A phenylalanine on a loop of the target, a bacterial PIN domain-containing protein, stood out in this mostly helical binding site, because both the second and third helices of a 70-residue minibinder leaned on it. Nothing here was measured: all structures and binding effects were predicted by computation.

Target sequence: MIKVYFDNCVYNRPFDDQGNERVLIEARAFYIILKWIEDGKITSINSDALEYENGMTPDPDRRIRIKTYLAMTKAHAKFSESLAERAKEIVGLGMRGMDAVHIAMAEHENAEYFVTCDDGIIKRAKEFSEMLRVKVCSILKFLEEVMQYGEDN

Starting binder sequence: ESIAARFERYRAAARRQLEGVDSVSPGAKDVFILFAFADEVRDRGADDEMLAELDALFDQVLELWRREQQ

Structure prediction before any mutation:
């Protein structure tokens, strides 16, 4: 069973400006992935960090709708001292602060994949990929992986 | 608000909690705020003294968190 952590930007993609072709394609890919989560083919992870960032979302309709996506998760990474220490280590590798927190959350729940729409996160993660305990990738790359997994099984 | 003013505000809040003036212990969000603030400090090209003080503040907030868990 694939276990995946989605960055906050991924949850926001369906509500971003769909006039941007990349945003539109990524939002559609995310809806396909959400269907696989609903069908129990993959498992998603919530966290204290995702709740924190969604809680700061100014639009109450967007905030509530993302809450429904977070409700589909089957695990919740909780903040802890060991998580904070790991996040500091990841910052020391070159990741930005909250990005490091999200990656540490994913590691804490033993996610296979950390999925983001932020090219900066993907680029930095490639530079030190062997020091991370999750595979960091784009929404489209993750969809490709999930489709390939379904094909082989 | 300047980087120095924000840093002093966060330090003062941690001191009040450590001294028992505030009844509220730090939560996860207080640590998340510091992770985000550290990025701003680094982006501004902070000197070694500012970075060391920020690291000390981080350790203070984590210690307050640890105390609450006991």
């Amino acid at each position: 069973m694939i276990k995946v952590y989605f960055d906050n930007c991924v949850y926001n993609r369906p509500f971003d400006d769909q006039g941007n072709e990349r945003v539109l394609i990524e939002a559609r890919a995310f809806y396909i992935i959400l269907k696989w989560i609903e069908d129990g083919k993959i498992t998603s992870i919530n966290s204290d960090a995702l709740e924190y960032e969604n809680g700061m979302t100014p639009d109450p309709d967007r905030r509530i709708r993302i809450k429904t996506y977070l409700a589909m998760t089957k695990a919740h990474a909780k903040f802890s001292e060991s998580l904070a220490e790991r996040a500091k280590e990841i910052v020391g590798l070159g990741m930005r602060g909250m990005d490091a927190v999200h990656i540490a959350m994913a590691e804490h729940e033993n996610a296979e994949y950390f999925v983001t729409c932020d090219d900066g996160i993907i680029k930095r993660a490639k530079e030190f990929s062997e020091m991370l305990r999750v595979k960091v990738c784009s929404i489209l790359k993750f969809l490709e992986e999930v489709m390939q997994y379904g094909e082989d099984n | 608000e300047s980087i120095a003013a924000r840093f002093e505000r966060y330090r003062a809040a941690a001191r009040r909690q450590l001294e028992g003036v505030d009844s509220v212990s730090p939560g996860a969000k207080d640590v998340f705020i510091l992770f985000a603030f550290a990025d701003e400090v680094r982006d501004r090209g902070a000197d070694d003294e500012m970075l060391a003080e920020l690291d000390a503040l981080f350790d203070q907030v984590l210690e307050l968190w640890r105390r609450e868990q006991q």

That target residue, Phe79, met binder Ala28, Val31 and Phe32 from helix 2 and Trp65 from helix 3. Binder Phe32 and Phe35 also lay against largely nonpolar patches nearby, while salt bridges reached target Glu81, Lys88 and Arg96. Each step mutated the parent sequence, meaning the best binder so far, and was judged against it.

## Step 1: Leucine in helix 3

Phe58→Leu was computed to be about neutral, and the parent sequence was retained. Both side chains rested against target Lys88. Lysine has a long hydrocarbon stem beneath its charge, and an aliphatic partner apparently suited it about as well as a ring did.

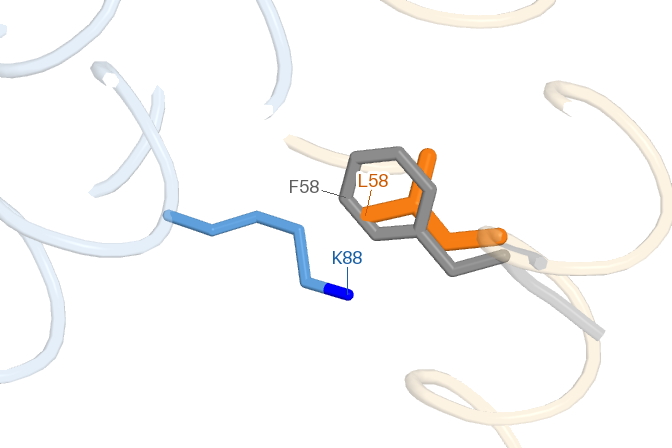
Phe58→Leu beside target Lys88, with the old side chain in gray, the new one in orange and the target in blue. The close-ups each come from a single predicted structure, whose polar contacts are dashed; a bond that most other predictions lack is treated as absent in the text.

## Step 2: An acid to an amide

Asp59→Asn was computed to be strongly unfavorable. The aspartate had formed a salt bridge with target Lys88, whereas the mutant could not be placed reliably on the target. Asparagine has nearly the same shape but no charge, which suggested that this parent depended on the electrostatic attraction.

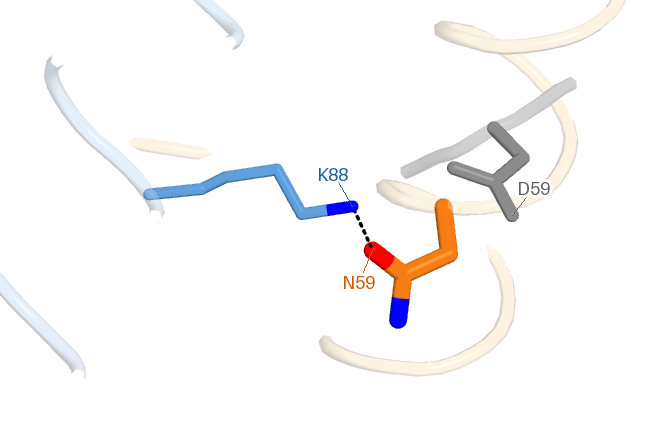
Asp59→Asn next to target Lys88.

## Step 3: An acid to an aromatic

For Asp55→Trp, the effect was computed to be highly unfavorable. Binder Asp55 had also paired with target Lys88, and no dependable binding arrangement emerged after the mutation. The lost charge, the bulk of the indole ring, or both could have been responsible.

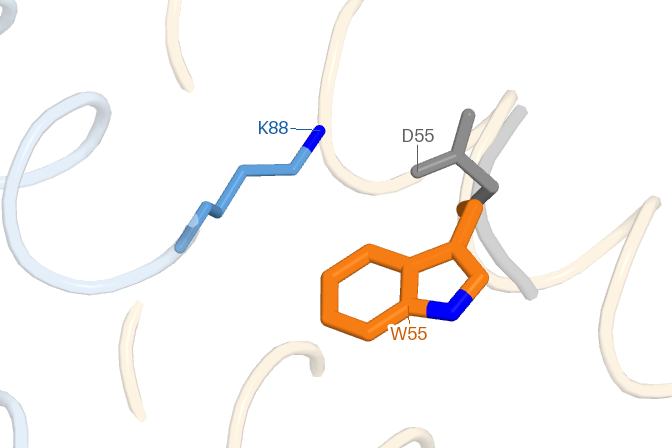
Asp55→Trp near target Lys88, overlaid on the parent's pose.

## Step 4: Along helix 2

Together, Ala28→Val/Phe32→Lys/Asp43→Gln were computed to be very unfavorable, leaving the binder's position uncertain. Binder Phe32 had nestled among target Asp48, Ala49, Tyr52, Phe79, Met98, Val101 and Met105, a mostly hydrophobic setting where a charged amine would probably be costly. However, the step also enlarged a residue touching target Phe79 and removed the salt-bridge partner of target Arg96, so the lysine could not be blamed alone.

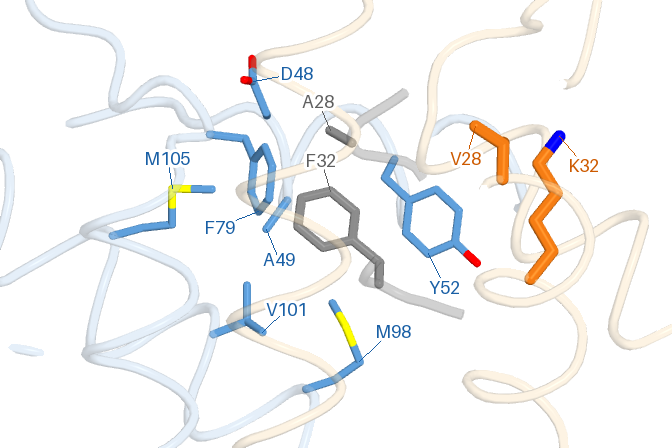
Phe32→Lys/Ala28→Val on the parent's pose, among target residues including Tyr52, Phe79 and Met98.

## Step 5: The edge of the interface

The pair Arg42→Phe/Ala56→Glu was computed to be strongly unfavorable, and it yielded no trustworthy complex. Binder Arg42 had only grazed target Val91, and binder Ala56 had lacked a consistent target partner. The contacts did not explain so large a loss.

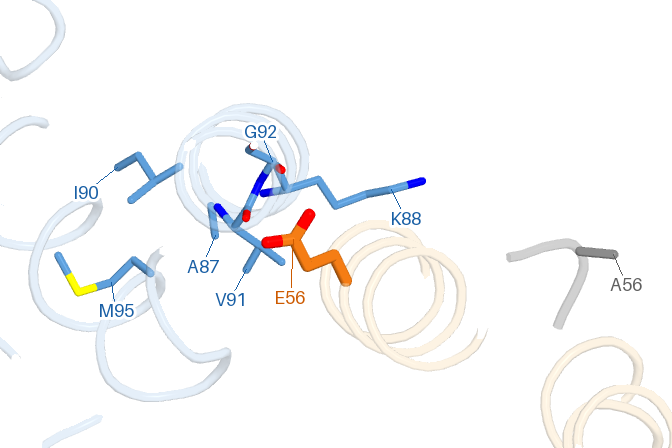
Ala56→Glu on the parent's pose, with target residues including Ala87, Lys88 and Val91.

## Step 6: Charged residues of helix 3

Asp55→Gly/Arg66→Glu was computed to be unfavorable. Glycine gave up the salt bridge to target Lys88. Binder Glu66 still touched target Glu81, but a pair of opposite charges had become a pair of like ones, presumably repelling each other. The penalty was smaller than in step 3, hinting that tryptophan at position 55 had done more harm than simply removing a charge.

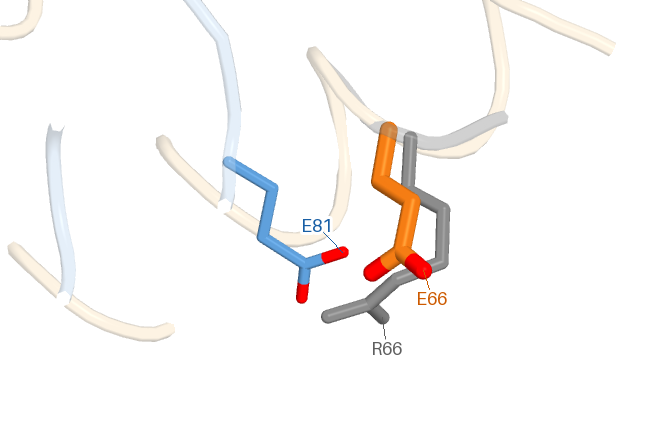
Arg66→Glu beside target Glu81.

## Step 7: Rings at positions 28 and 62

Introducing Ala28→Trp/Leu62→Phe was computed to be very unfavorable. Binder Ala28 had sat against target Phe79, and binder Leu62 against target Ala84; the mutant had no well-defined placement. Both replacements were hydrophobic but larger, so crowding at either contact was a plausible cause.

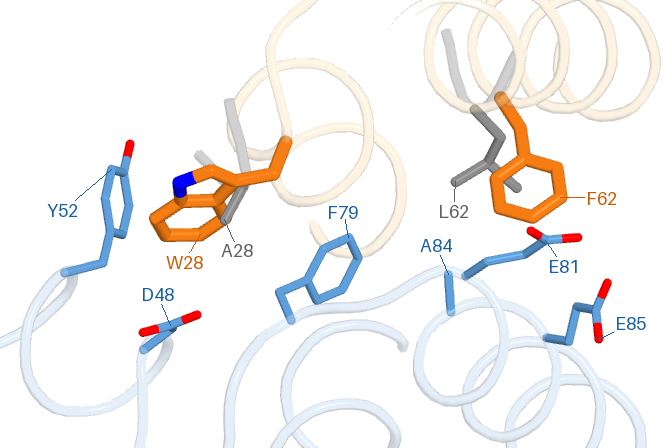
Ala28→Trp/Leu62→Phe with target residues including Tyr52, Phe79 and Ala84.

## Step 8: A pair of valines

Asp43→Val/Leu62→Val was computed to be highly unfavorable, with no reliable model of the complex. Valine at position 43 could not replace the salt bridge to target Arg96, and at position 62 it may have been too short to reach target Ala84. Its branched beta carbon also tends to suit helices poorly. The step did not separate these possibilities.

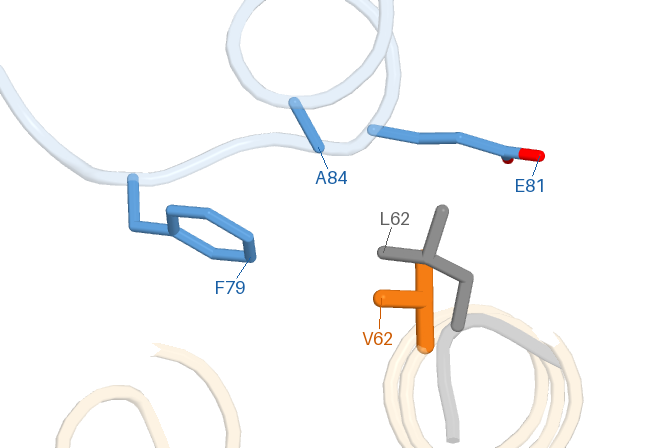
Leu62→Val near target Phe79, Glu81 and Ala84.

## Step 9: Glutamine and tyrosine

Arg44→Gln/Trp65→Tyr was computed to be favorable, and both mutations entered the parent sequence. Binder position 44 had no lasting contact with the target before or after, while Tyr65 lay against target Phe79 as tryptophan had. The smaller ring may have fitted the loop better, although removing the charge at position 44 could also have contributed.

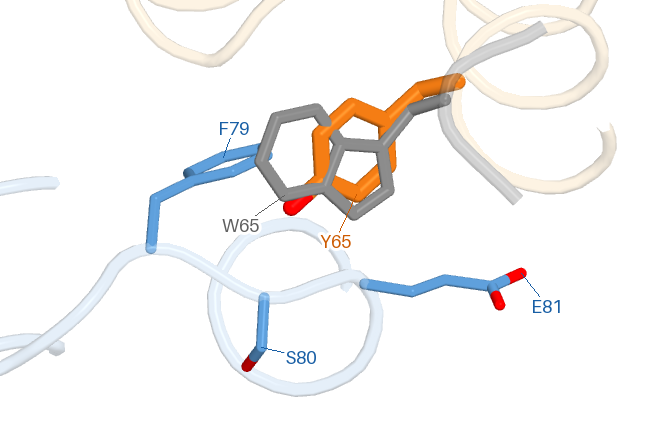
Trp65→Tyr alongside target Phe79, Ser80 and Glu81.

## Step 10: Around the target loop

Against the new parent, Ala28→Asp/Val31→Ile/Arg66→Asn was computed to be strongly unfavorable. Binder Ile31 preserved its contact with target Phe79, but Asp28 lost the one alanine had made, consistent with a carboxylate being a poor partner for a nonpolar ring. Binder Asn66 gave up the salt bridge to target Glu81 and merely brushed that residue, Phe79 and Ser80. Either loss could have mattered.

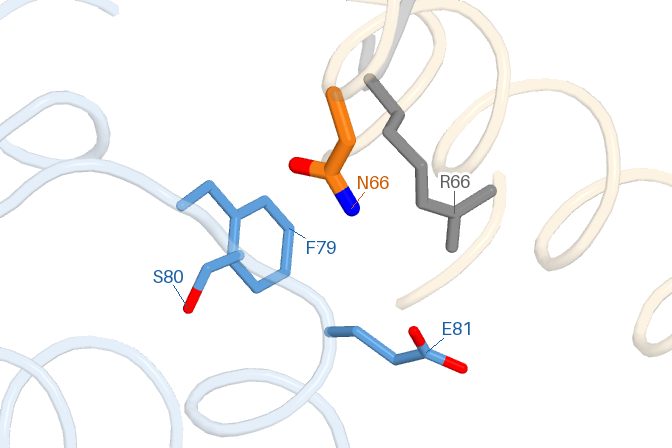
Arg66→Asn near target Phe79, Ser80 and Glu81, with the parent laid onto the mutant's pose.

## Step 11: Alanine at position 41

The single mutation Val41→Ala was computed to be very unfavorable, and the binder could no longer be positioned with confidence. Valine had made no persistent contact with the target, so any effect was probably indirect, perhaps through the packing of this parent's own helices.

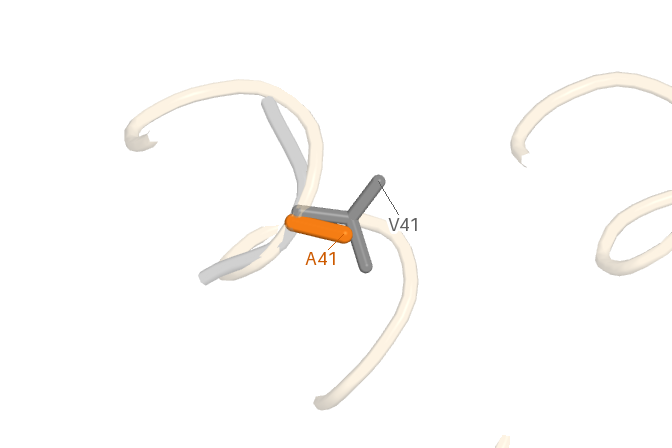
Val41→Ala on the parent's pose, with no target residue close enough to draw.

## Step 12: Related side chains

Phe35→Tyr/Arg66→Lys was computed to be highly unfavorable and gave no credible bound arrangement. Binder Phe35 had fitted among target Ala87, Lys88, Val91, Gly97 and Val101, where an added hydroxyl might have lacked room or a hydrogen-bond partner. Lysine kept the charge at position 66 but may not have reproduced arginine's geometry against target Glu81. Neither mutation was tested alone.

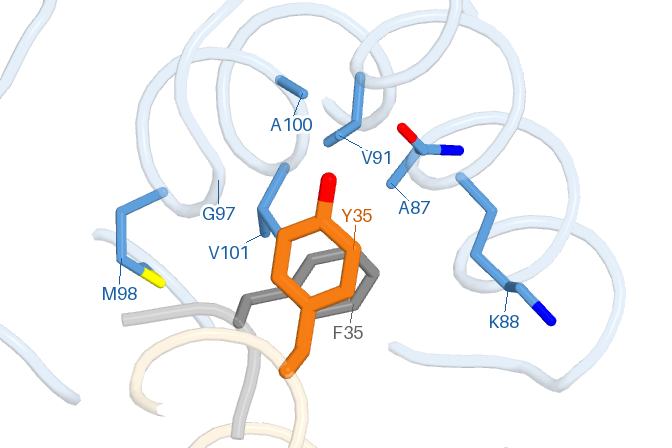
Phe35→Tyr on the parent's pose, amid target residues including Ala87, Val91, Gly97 and Val101.

## Step 13: Tryptophan at position 34

The effect of Leu34→Trp was computed to be strongly unfavorable. Neither side chain engaged the target consistently, so the contacts offered no explanation. The larger ring may have disturbed the binder's own packing next to its Phe35.

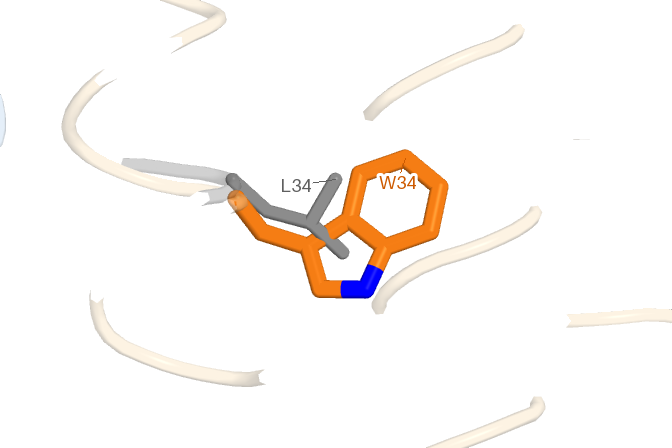
Leu34→Trp, with no target residue near enough to show.

## Step 14: Positions 32, 33 and 42

As a group, Phe32→His/Ile33→Leu/Arg42→Trp were computed to be very unfavorable, and the binding mode became uncertain. Binder Ile33 and Arg42 had only skimmed target Tyr52 and Val91, respectively, whereas Phe32 had been extensively engaged. As in step 4, a more polar residue in that hydrophobic pocket was a likely cause, but the accompanying mutations left this unproven.

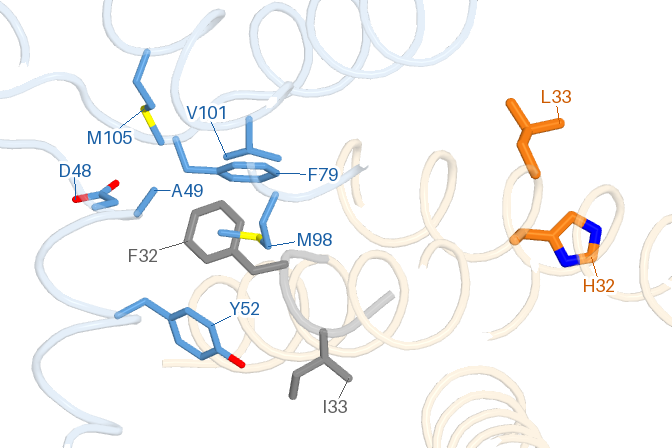
Phe32→His/Ile33→Leu on the parent's pose, with target residues including Tyr52, Phe79 and Met98.

## Step 15: One mutation in each helix

Ala13→Glu/Ala36→Gly/Met50→Val was computed to be favorable, and the mutant became the parent sequence. None of the new residues held a regular contact with the target, and glycine gave up alanine's faint touch on target Met98. Elsewhere, binder Tyr65 gained contact with target Ser80. A small adjustment in how the binder sat could have explained the gain, but no individual mutation could be credited.

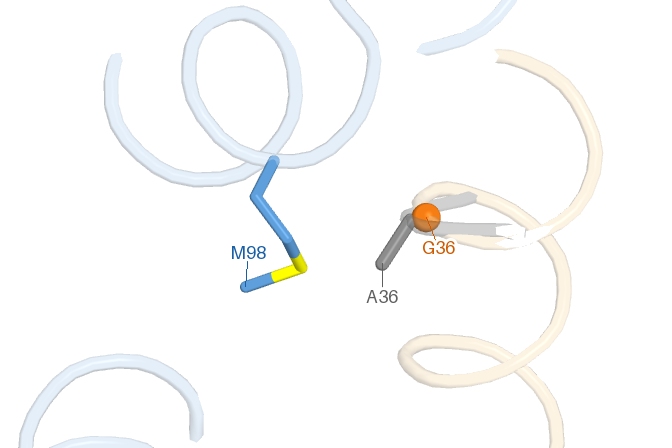
Ala36→Gly near target Met98.

## Step 16: Position 41 in another parent

This time Val41→Ala was computed to be favorable, and it was carried forward. Position 41 still lay away from the target, but the interface shifted. In binder helix 1, Gln17 now met target Met56, and Leu18 met target Tyr52 and Met56. In exchange, binder Lys29 left target Tyr52, binder Leu62 left target Ala84, and binder Asp59 lost its salt bridge to target Lys88.

Only the mutations of step 15 distinguished this parent from that of step 11. They may have let the helices settle differently around alanine, bringing helix 1 onto a nonpolar surface. The same mutation thus had opposite predicted effects in closely related sequences.

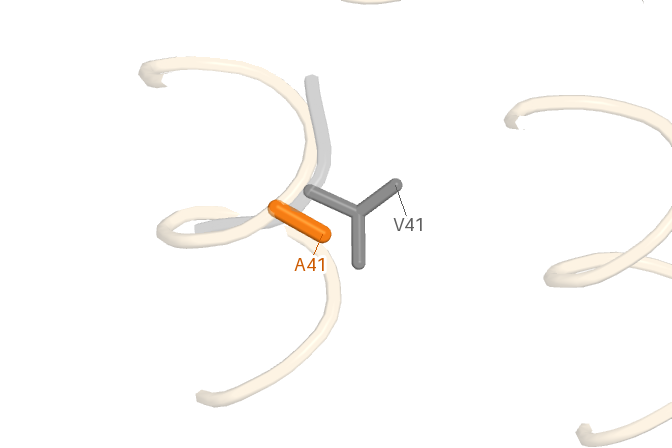
Val41→Ala, with no target residue within drawing range.

## Step 17: Position 34 in another parent

Leu34→Trp was again computed to be strongly unfavorable, and the parent sequence stood. Position 34 remained without a stable target partner, while binder Gln17 lost its contact with target Met56. The penalty in both backgrounds suggested that the binder accommodated this bulky ring poorly.

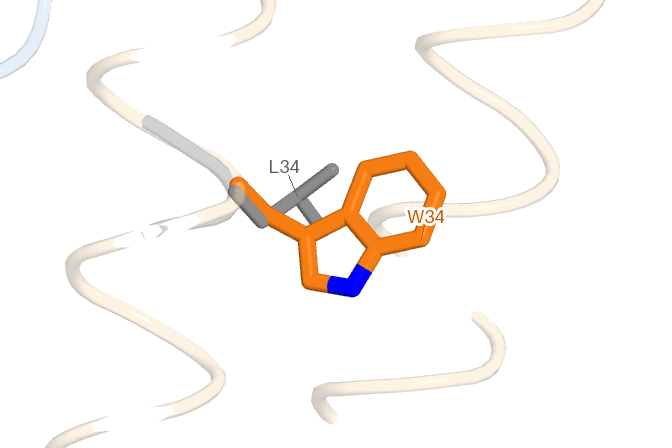
Leu34→Trp, with no target residue close enough to appear.

## What the predictions favored

The best design was that of step 16, computed to be far more favorable than the start. It carried Ala13→Glu/Ala36→Gly/Val41→Ala/Arg44→Gln/Met50→Val/Trp65→Tyr.

Final binder sequence: ESIAARFERYRAEARRQLEGVDSVSPGAKDVFILFGFADEARDQGADDEVLAELDALFDQVLELYRREQQ

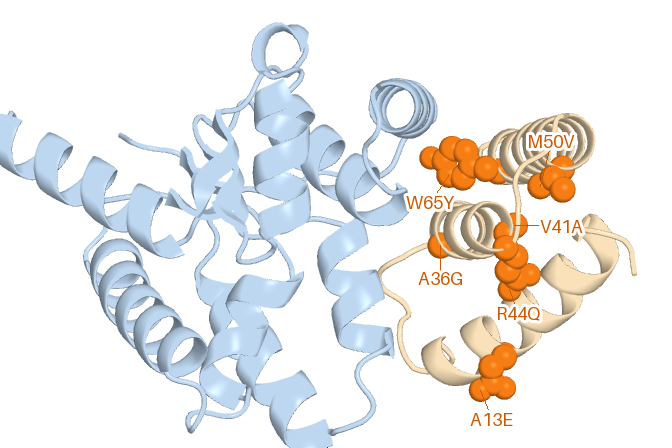
The final complex, with the target in pale blue, the binder in pale orange and side chains that differ from the start as orange spheres.

The predictions favored a nonpolar center on binder helix 2. Phe32 occupied the pocket lined by target Tyr52, Phe79, Met98, Val101 and Met105, and binder Phe35 covered the patch around target Val91. Target Phe79 was best served by a small residue at binder position 28, an aliphatic one at 31 and an aromatic one at 65, where tyrosine also hydrogen-bonded to its backbone in the final model. Binder Gln17, Leu18, Val21 and Ile33 extended the interface over target Tyr52, Gly55 and Met56, while position 58 accepted either phenylalanine or leucine in the starting design.

Around this center, the predictions favored complementary charges: binder Asp43 with target Arg96, Asp55 with target Lys88, and Arg66 with target Glu81. Binder Asp39, never mutated, added a hydrogen bond to the backbone of target Gly97. Binder Asp59 mattered at the start, although its salt bridge was absent from the final model.

Most retained mutations lay outside the contact surface, so the binder's own packing appeared to matter too, in ways that depended on the parent sequence. The designs to avoid, by these predictions, were those that put polar groups at positions 32 or 35, bulk or charge at 28, or tryptophan at 34 or 55, and those that neutralized or reversed the charges at the rim, though several of these warnings rested on combined mutations.